# Mutations in a minibinder against a DUF192 domain-containing protein

The target is a DUF192 domain-containing protein from Gammaproteobacteria.

Target sequence: MSEANQRRCCRSADGALGVLLPEVRIANTFMSRLIGLLSRSSLGLTEGLLITPCTSIHTFFMRFPIDVVFLDANNRVLGFSTMIKPNRVRLAPRGTKSVLEVAEGNVTRTGIRLDDILIFD

Starting binder sequence: MLELFIKSQKRAAKKMKKKNQKGFKKYLKKIVKLIKKIPDPEEAKQVMLGFALAVAKEMAIENQ

Folding the sequences together gives this model.
Amino acid sequence: MSEANQRRCCRSADGALGVLLPEVRIANTFMSRLIGLLSRSSLGLTEGLLITPCTSIHTFFMRFPIDVVFLDANNRVLGFSTMIKPNRVRLAPRGTKSVLEVAEGNVTRTGIRLDDILIFD
Amino acid sequence: MLELFIKSQKRAAKKMKKKNQKGFKKYLKKIVKLIKKIPDPEEAKQVMLGFALAVAKEMAIENQ
């Protein structure tokens, strides 16, 4: 049984075989969204942080770079940014409702593309 | 600049919902320690401004 705020990320088109990230945590509270990944020294290839709601990202005091995926209200991929260095702020594309943060290079590794619909279950 | 930042964030903490105040105050102490370790004053200034903006955005979400 998963933890209360832990989900896996799947690509909808791939069905049950399409697990992209088995360990995604959800940041949906004031403190969890504000803290983000600050407490971490790294992020594994199987991990992600889904920040919701979210219209911008910041990497203040992070100790490692990340890739981010911008999602609309239906978890459709609106865009992504790779290799975002620490101590940066980025505005999300118009229509963004949440942001999935993953390890640097992981957007390429998982093959996430524009208009993919992601499932967090 | 640091003193003004601390004062503004303590004032923001008083406006937060009580459930978030204790955690934020602990987090603010950690952030201040990290800011003090930044040797470049322009980088420190940008971090303080960015953090303050992030806090304001989270407070706005909580007030919806």

All structures and binding outcomes described here are computational estimates, and none has been measured.

## N20I and F24V

Together, N20I and F24V are predicted to destabilize the complex severely. In helix 2 of the starting binder, N20 rests against target F30 and F24 against target L34. The mutant cannot be placed reliably on the target, so its contacts are unknown. Valine may be too short to replace the phenylalanine ring, but the effects of the two mutations cannot be separated. The starting sequence remains the working design.

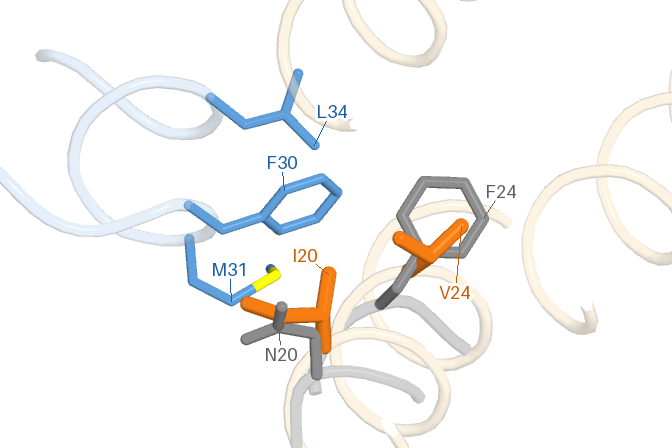
N20I and F24V are overlaid on the earlier pose near target F30, M31 and L34, with old side chains in gray, new ones in orange and target residues in blue. The close-ups each come from a single predicted structure, whose polar contacts are dashed; some don't hold up in repeat predictions, and the text doesn't count them.

## V47R

V47R is computed to be favorable. Valine at this helix 3 position touches target F60 and F61. Arginine gives up F60 but keeps F61, and it reaches target N87 to form a hydrogen bond. It probably suits the site because its aliphatic stem can lie against an aromatic ring while its charged tip meets a polar neighbor. V47R enters the working design.

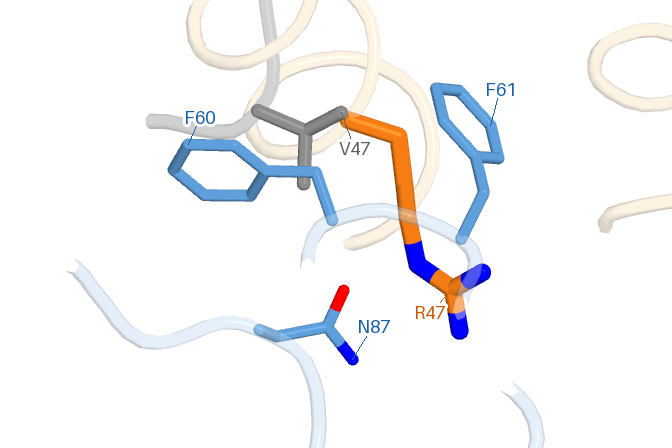
V47R is shown with target F60, F61 and N87.

## L53G

Predicted stability is essentially unchanged by L53G. Neither leucine nor glycine at this helix 3 position makes a persistent contact with the target, so no interaction is gained or lost. Glycine often weakens helices, but no such cost is evident here. The working design keeps L53.

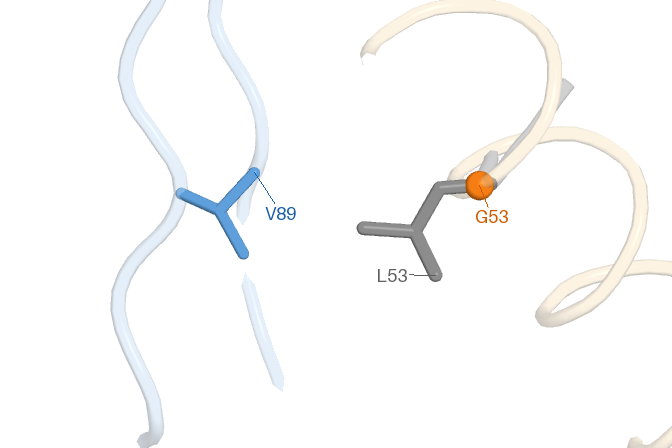
L53G is shown with target V89.

## Q46Y

The Q46Y mutant is predicted to stabilize the complex. The helix 3 glutamine has no lasting contact with the target, whereas tyrosine lies against target F60 and N87 and hydrogen-bonds to the N87 backbone. An aromatic ring with a polar hydroxyl is a plausible match for this mixed surface, and it restores the F60 contact lost with V47R. Q46Y is carried forward.

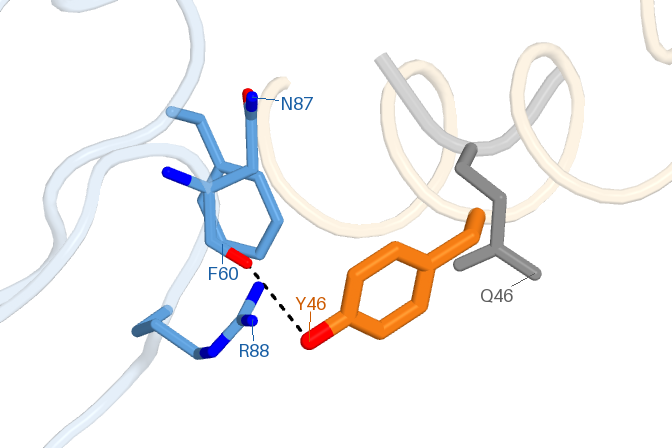
Q46Y is shown with target F60, N87 and R88.

## M16R and R47I

Combining M16R with R47I is computed to be highly unfavorable. In the working design, the binder's loop residue M16 touches target F30, and R47 meets target F61 and N87. No dependable pose emerges for the mutant. One mutation puts a charge beside an aromatic ring and the other removes a long polar side chain, so either or both could be responsible. Neither is kept.

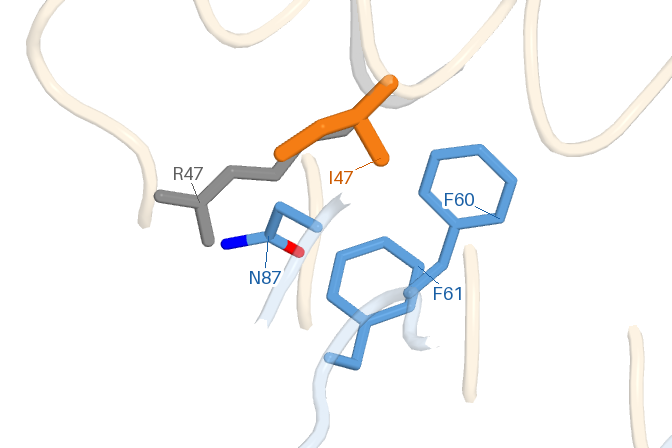
R47I is shown with target F60, F61 and N87.

## E62R

E62R is predicted to destabilize the complex. Glutamate in the binder's C-terminal loop rests on target F30, while arginine finds no consistent partner. Target R33 is nearby, so reversing the charge may introduce repulsion in addition to removing that contact. E62 stays in the working design.

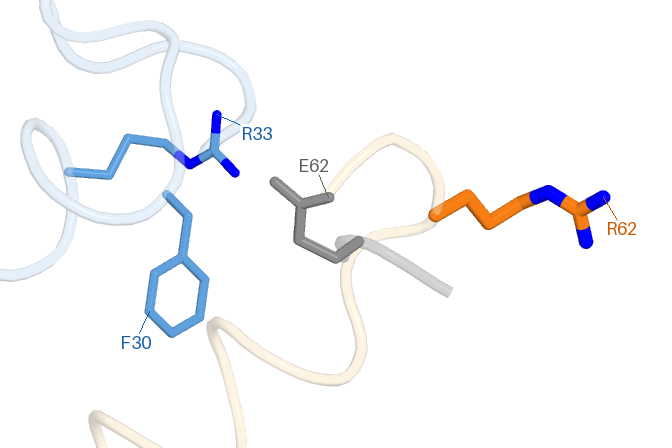
E62R is shown with target F30 and R33.

## V55M

Lengthening a helix 3 side chain with V55M is computed to be unfavorable. Valine sits against target L34, but methionine contacts target F30 instead. Several other binder residues already cover F30, so the exchange may sacrifice a close fit for a redundant contact. The working design retains V55.

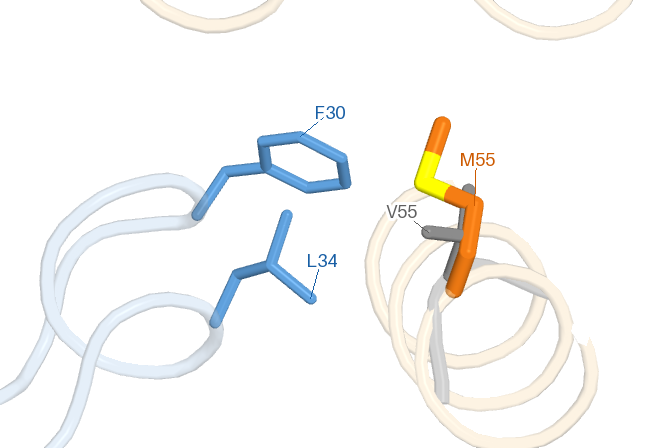
V55M is shown with target F30 and L34.

## Y27H

With Y27H, the complex is predicted to become more stable. Tyrosine and histidine at this helix 2 position both contact M31, L34 and I35 on the target helix. The smaller ring may fit this hydrophobic surface more easily, although the unchanged partners leave the gain unexplained. Y27H joins V47R and Q46Y in the working design.

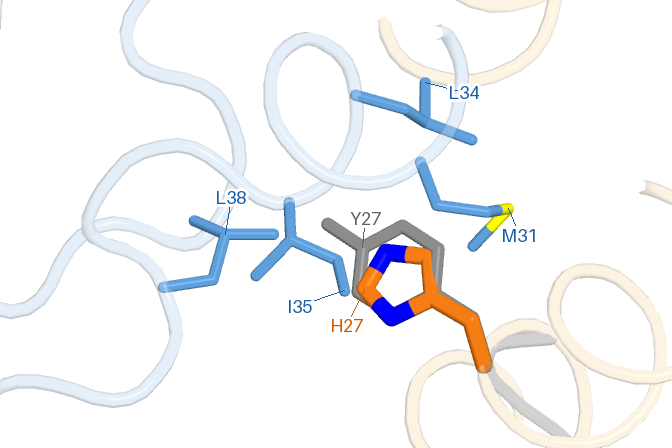
Y27H is shown with target M31, L34, I35 and L38.

## R47W and E58M

The double mutant carrying R47W and E58M is predicted to destabilize the complex greatly. Both helix 3 positions keep their neighbors: W47 touches target F61 and N87, and M58 touches target F30, R33 and L34. Methionine, however, cannot maintain the salt bridge from E58 to target R33, which pairs with binder E62 instead. Binder Y46 also loses its hydrogen bond to the target N87 backbone, and binder V55 parts from target L34.

Hydrophobic bulk appears to be a poor substitute for these polar interactions, though the penalty cannot be assigned to one mutation. The working design is unchanged.

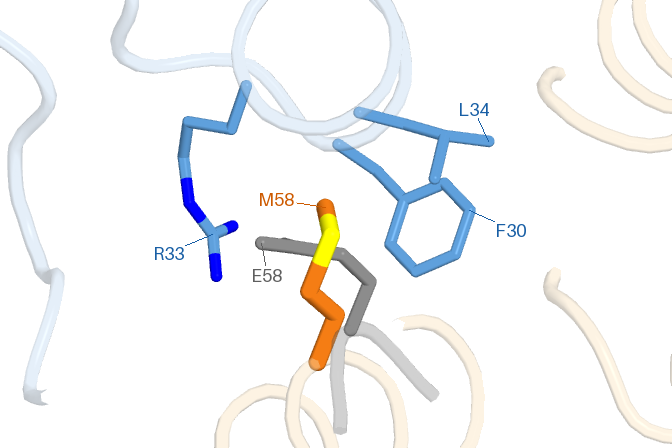
E58M is shown with target F30, R33 and L34.

## K18P

K18P is computed to be about neutral. Neither side chain engages the target, and the position near the start of helix 2 may explain why proline is tolerated. Elsewhere, binder H27 picks up target L38 and binder I61 picks up target P53, with no apparent benefit. The mutation is not adopted.

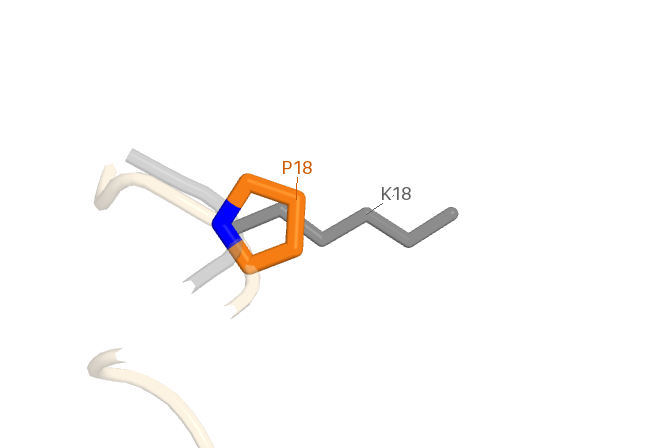
K18P is shown, with no target residue close enough to be drawn.

## N20D

N20D leaves the predicted stability much as it is. Aspartate, similar in size and shape to asparagine, keeps the contact with target F30 and adds target M31. Binder H27 and I61 again reach target L38 and P53, respectively, and binder E62 forms a salt bridge with target R33. These additions bring no clear gain, a reminder that more contacts need not make a better design. N20 is retained.

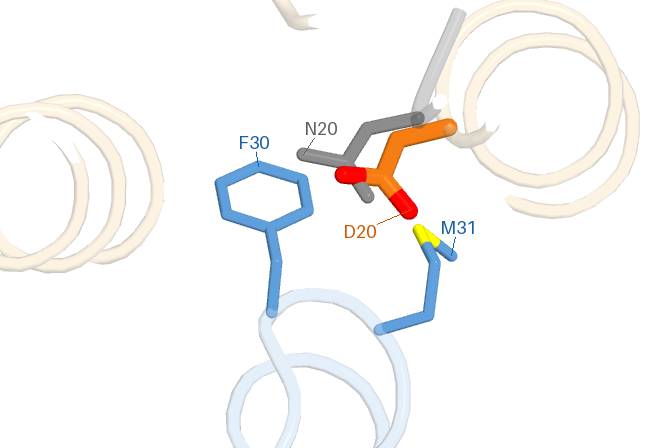
N20D is shown with target F30 and M31.

## H27W

Enlarging the ring with H27W is computed to be unfavorable. Tryptophan keeps target M31 and I35 and reaches target L38, but it loses target L34, which both tyrosine and histidine touch. Among these residues, the predictions improve as the ring gets smaller, suggesting that space against the target helix is limited. H27 remains in the working design.

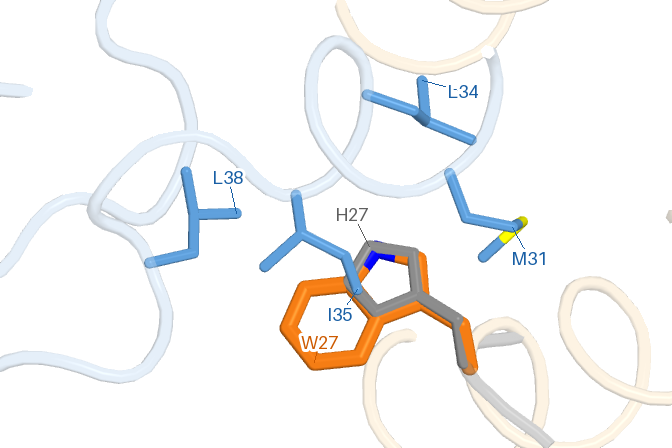
H27W is shown with target M31, L34, I35 and L38.

## L34K and E62P

Introduced together, L34K and E62P are predicted to stabilize the complex. In binder helix 2, K34 keeps the leucine's contact with target F61, presumably through its aliphatic stem. P62 loses the glutamate's contact with target F30, but binder Q64 now rests on F30 and hydrogen-bonds to target R33, while binder I61 meets target P53.

Proline may steer the C-terminal loop into this arrangement, replacing the lost contact in a way that E62R does not. Neither mutation is tested alone, so the credit belongs to the pair, and both enter the working design.

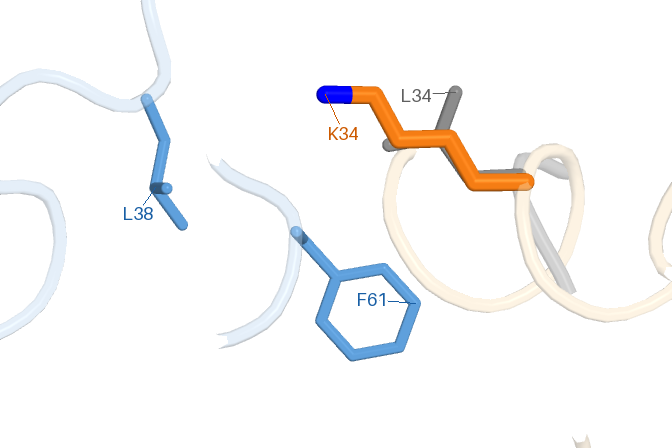
L34K is shown with target L38 and F61.

## F24A

A large destabilization is predicted for F24A. The helix 2 phenylalanine covers target M31 and L34, and with only a methyl group in its place the binder has no reliable pose. This single mutation suggests that the large hydrophobic side chain anchors the interface, consistent with the earlier mutant containing F24V. The working design keeps F24.

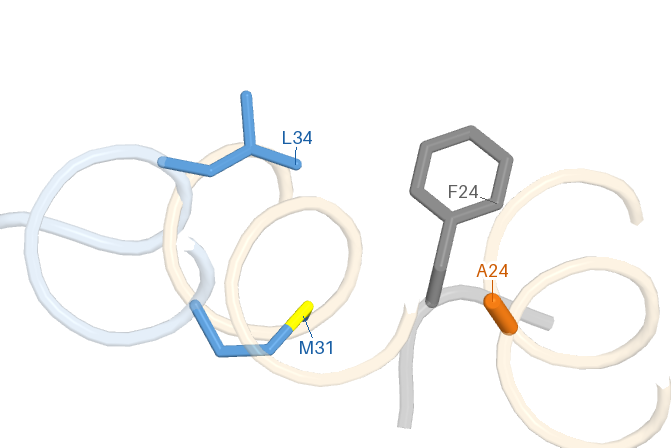
F24A is overlaid on the earlier pose beside target M31 and L34.

## N20H and F51Q

The pairing of N20H and F51Q is computed to be strongly unfavorable. H20 touches target F30 as asparagine does. In helix 3, F51 only grazes target F61, and Q51 makes similarly faint contact with target L34 and F61. These small differences do not account for the outcome. F51 might support the binder's own hydrophobic core, or histidine might fit poorly at position 20. Both original residues are kept.

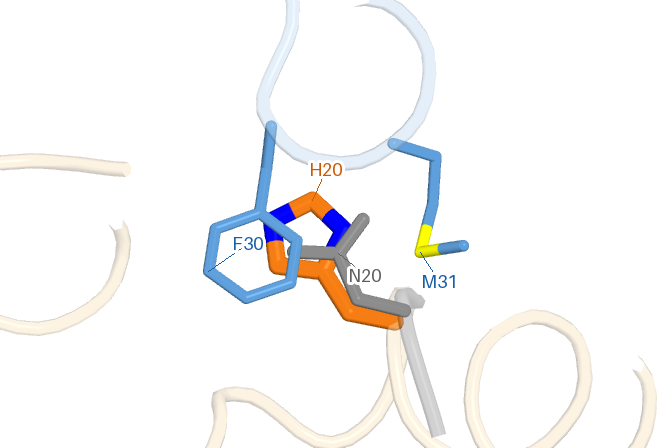
N20H is shown with target F30 and M31.

## K57P

K57P is predicted to destabilize the complex sharply. Lysine hydrogen-bonds to target S56, whereas proline makes no sustained contact, and the neighboring binder residue E58 loses touch with target L34. Proline also lacks the backbone NH needed within a helix, so it probably distorts this part of helix 3 as well as removing the bond. K57 stays.

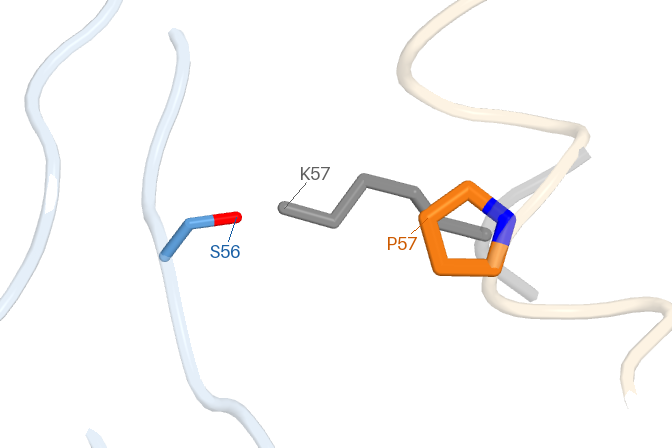
K57P is shown with target S56.

## The resulting design

The best design overall carries Y27H, L34K, Q46Y, V47R and E62P. It is predicted to form a far more stable complex than the starting binder, and its interface is modelled with confidence.

Final binder sequence: MLELFIKSQKRAAKKMKKKNQKGFKKHLKKIVKKIKKIPDPEEAKYRMLGFALAVAKEMAIPNQ

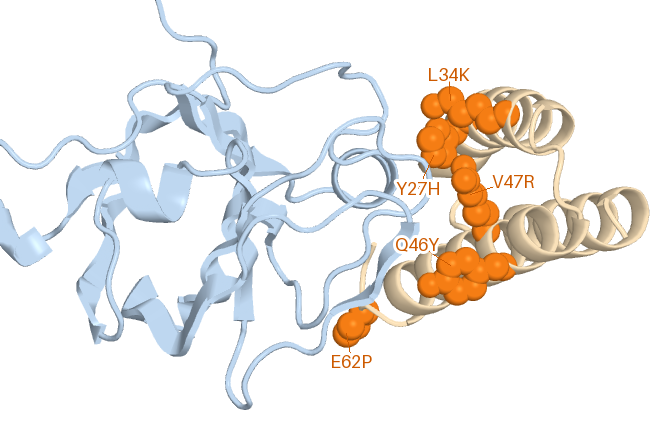
The whole final complex is shown with the target in pale blue, the binder in pale orange and the side chains that differ from the start as orange spheres.

## What this target wants from a binder

The predictions favor close hydrophobic packing on the target helix bearing F30, M31, L34 and I35. Binder F24 supplies a large aromatic anchor, position 27 does best with the compact ring of histidine, and position 55 prefers valine to methionine. Binder M16, N20, M59 and Q64 surround target F30, and position 20 accepts either asparagine or aspartate.

At target F60, F61 and N87, the predictions favor side chains that combine a nonpolar body with a polar end, namely binder Y46 and R47. Their packing persists in the final model while their hydrogen bonds to N87 do not, so those bonds are a less certain explanation for the gains. Binder I31, K34 and I35 complete the cover of target F61.

The favored design also supplies polar partners: binder K57 bonds to target S56, and binder E58 and Q64 engage target R33 through a salt bridge and a hydrogen bond, respectively. K34 and P62 are supported only as a pair.

The predictions argue against alanine at binder position 24, tryptophan at 27, methionine at 55, proline at 57 and arginine at 62. Hydrophobic replacements for R47 and E58, and changes to M16 or F51, also call for caution, although the evidence against them comes only from double mutants.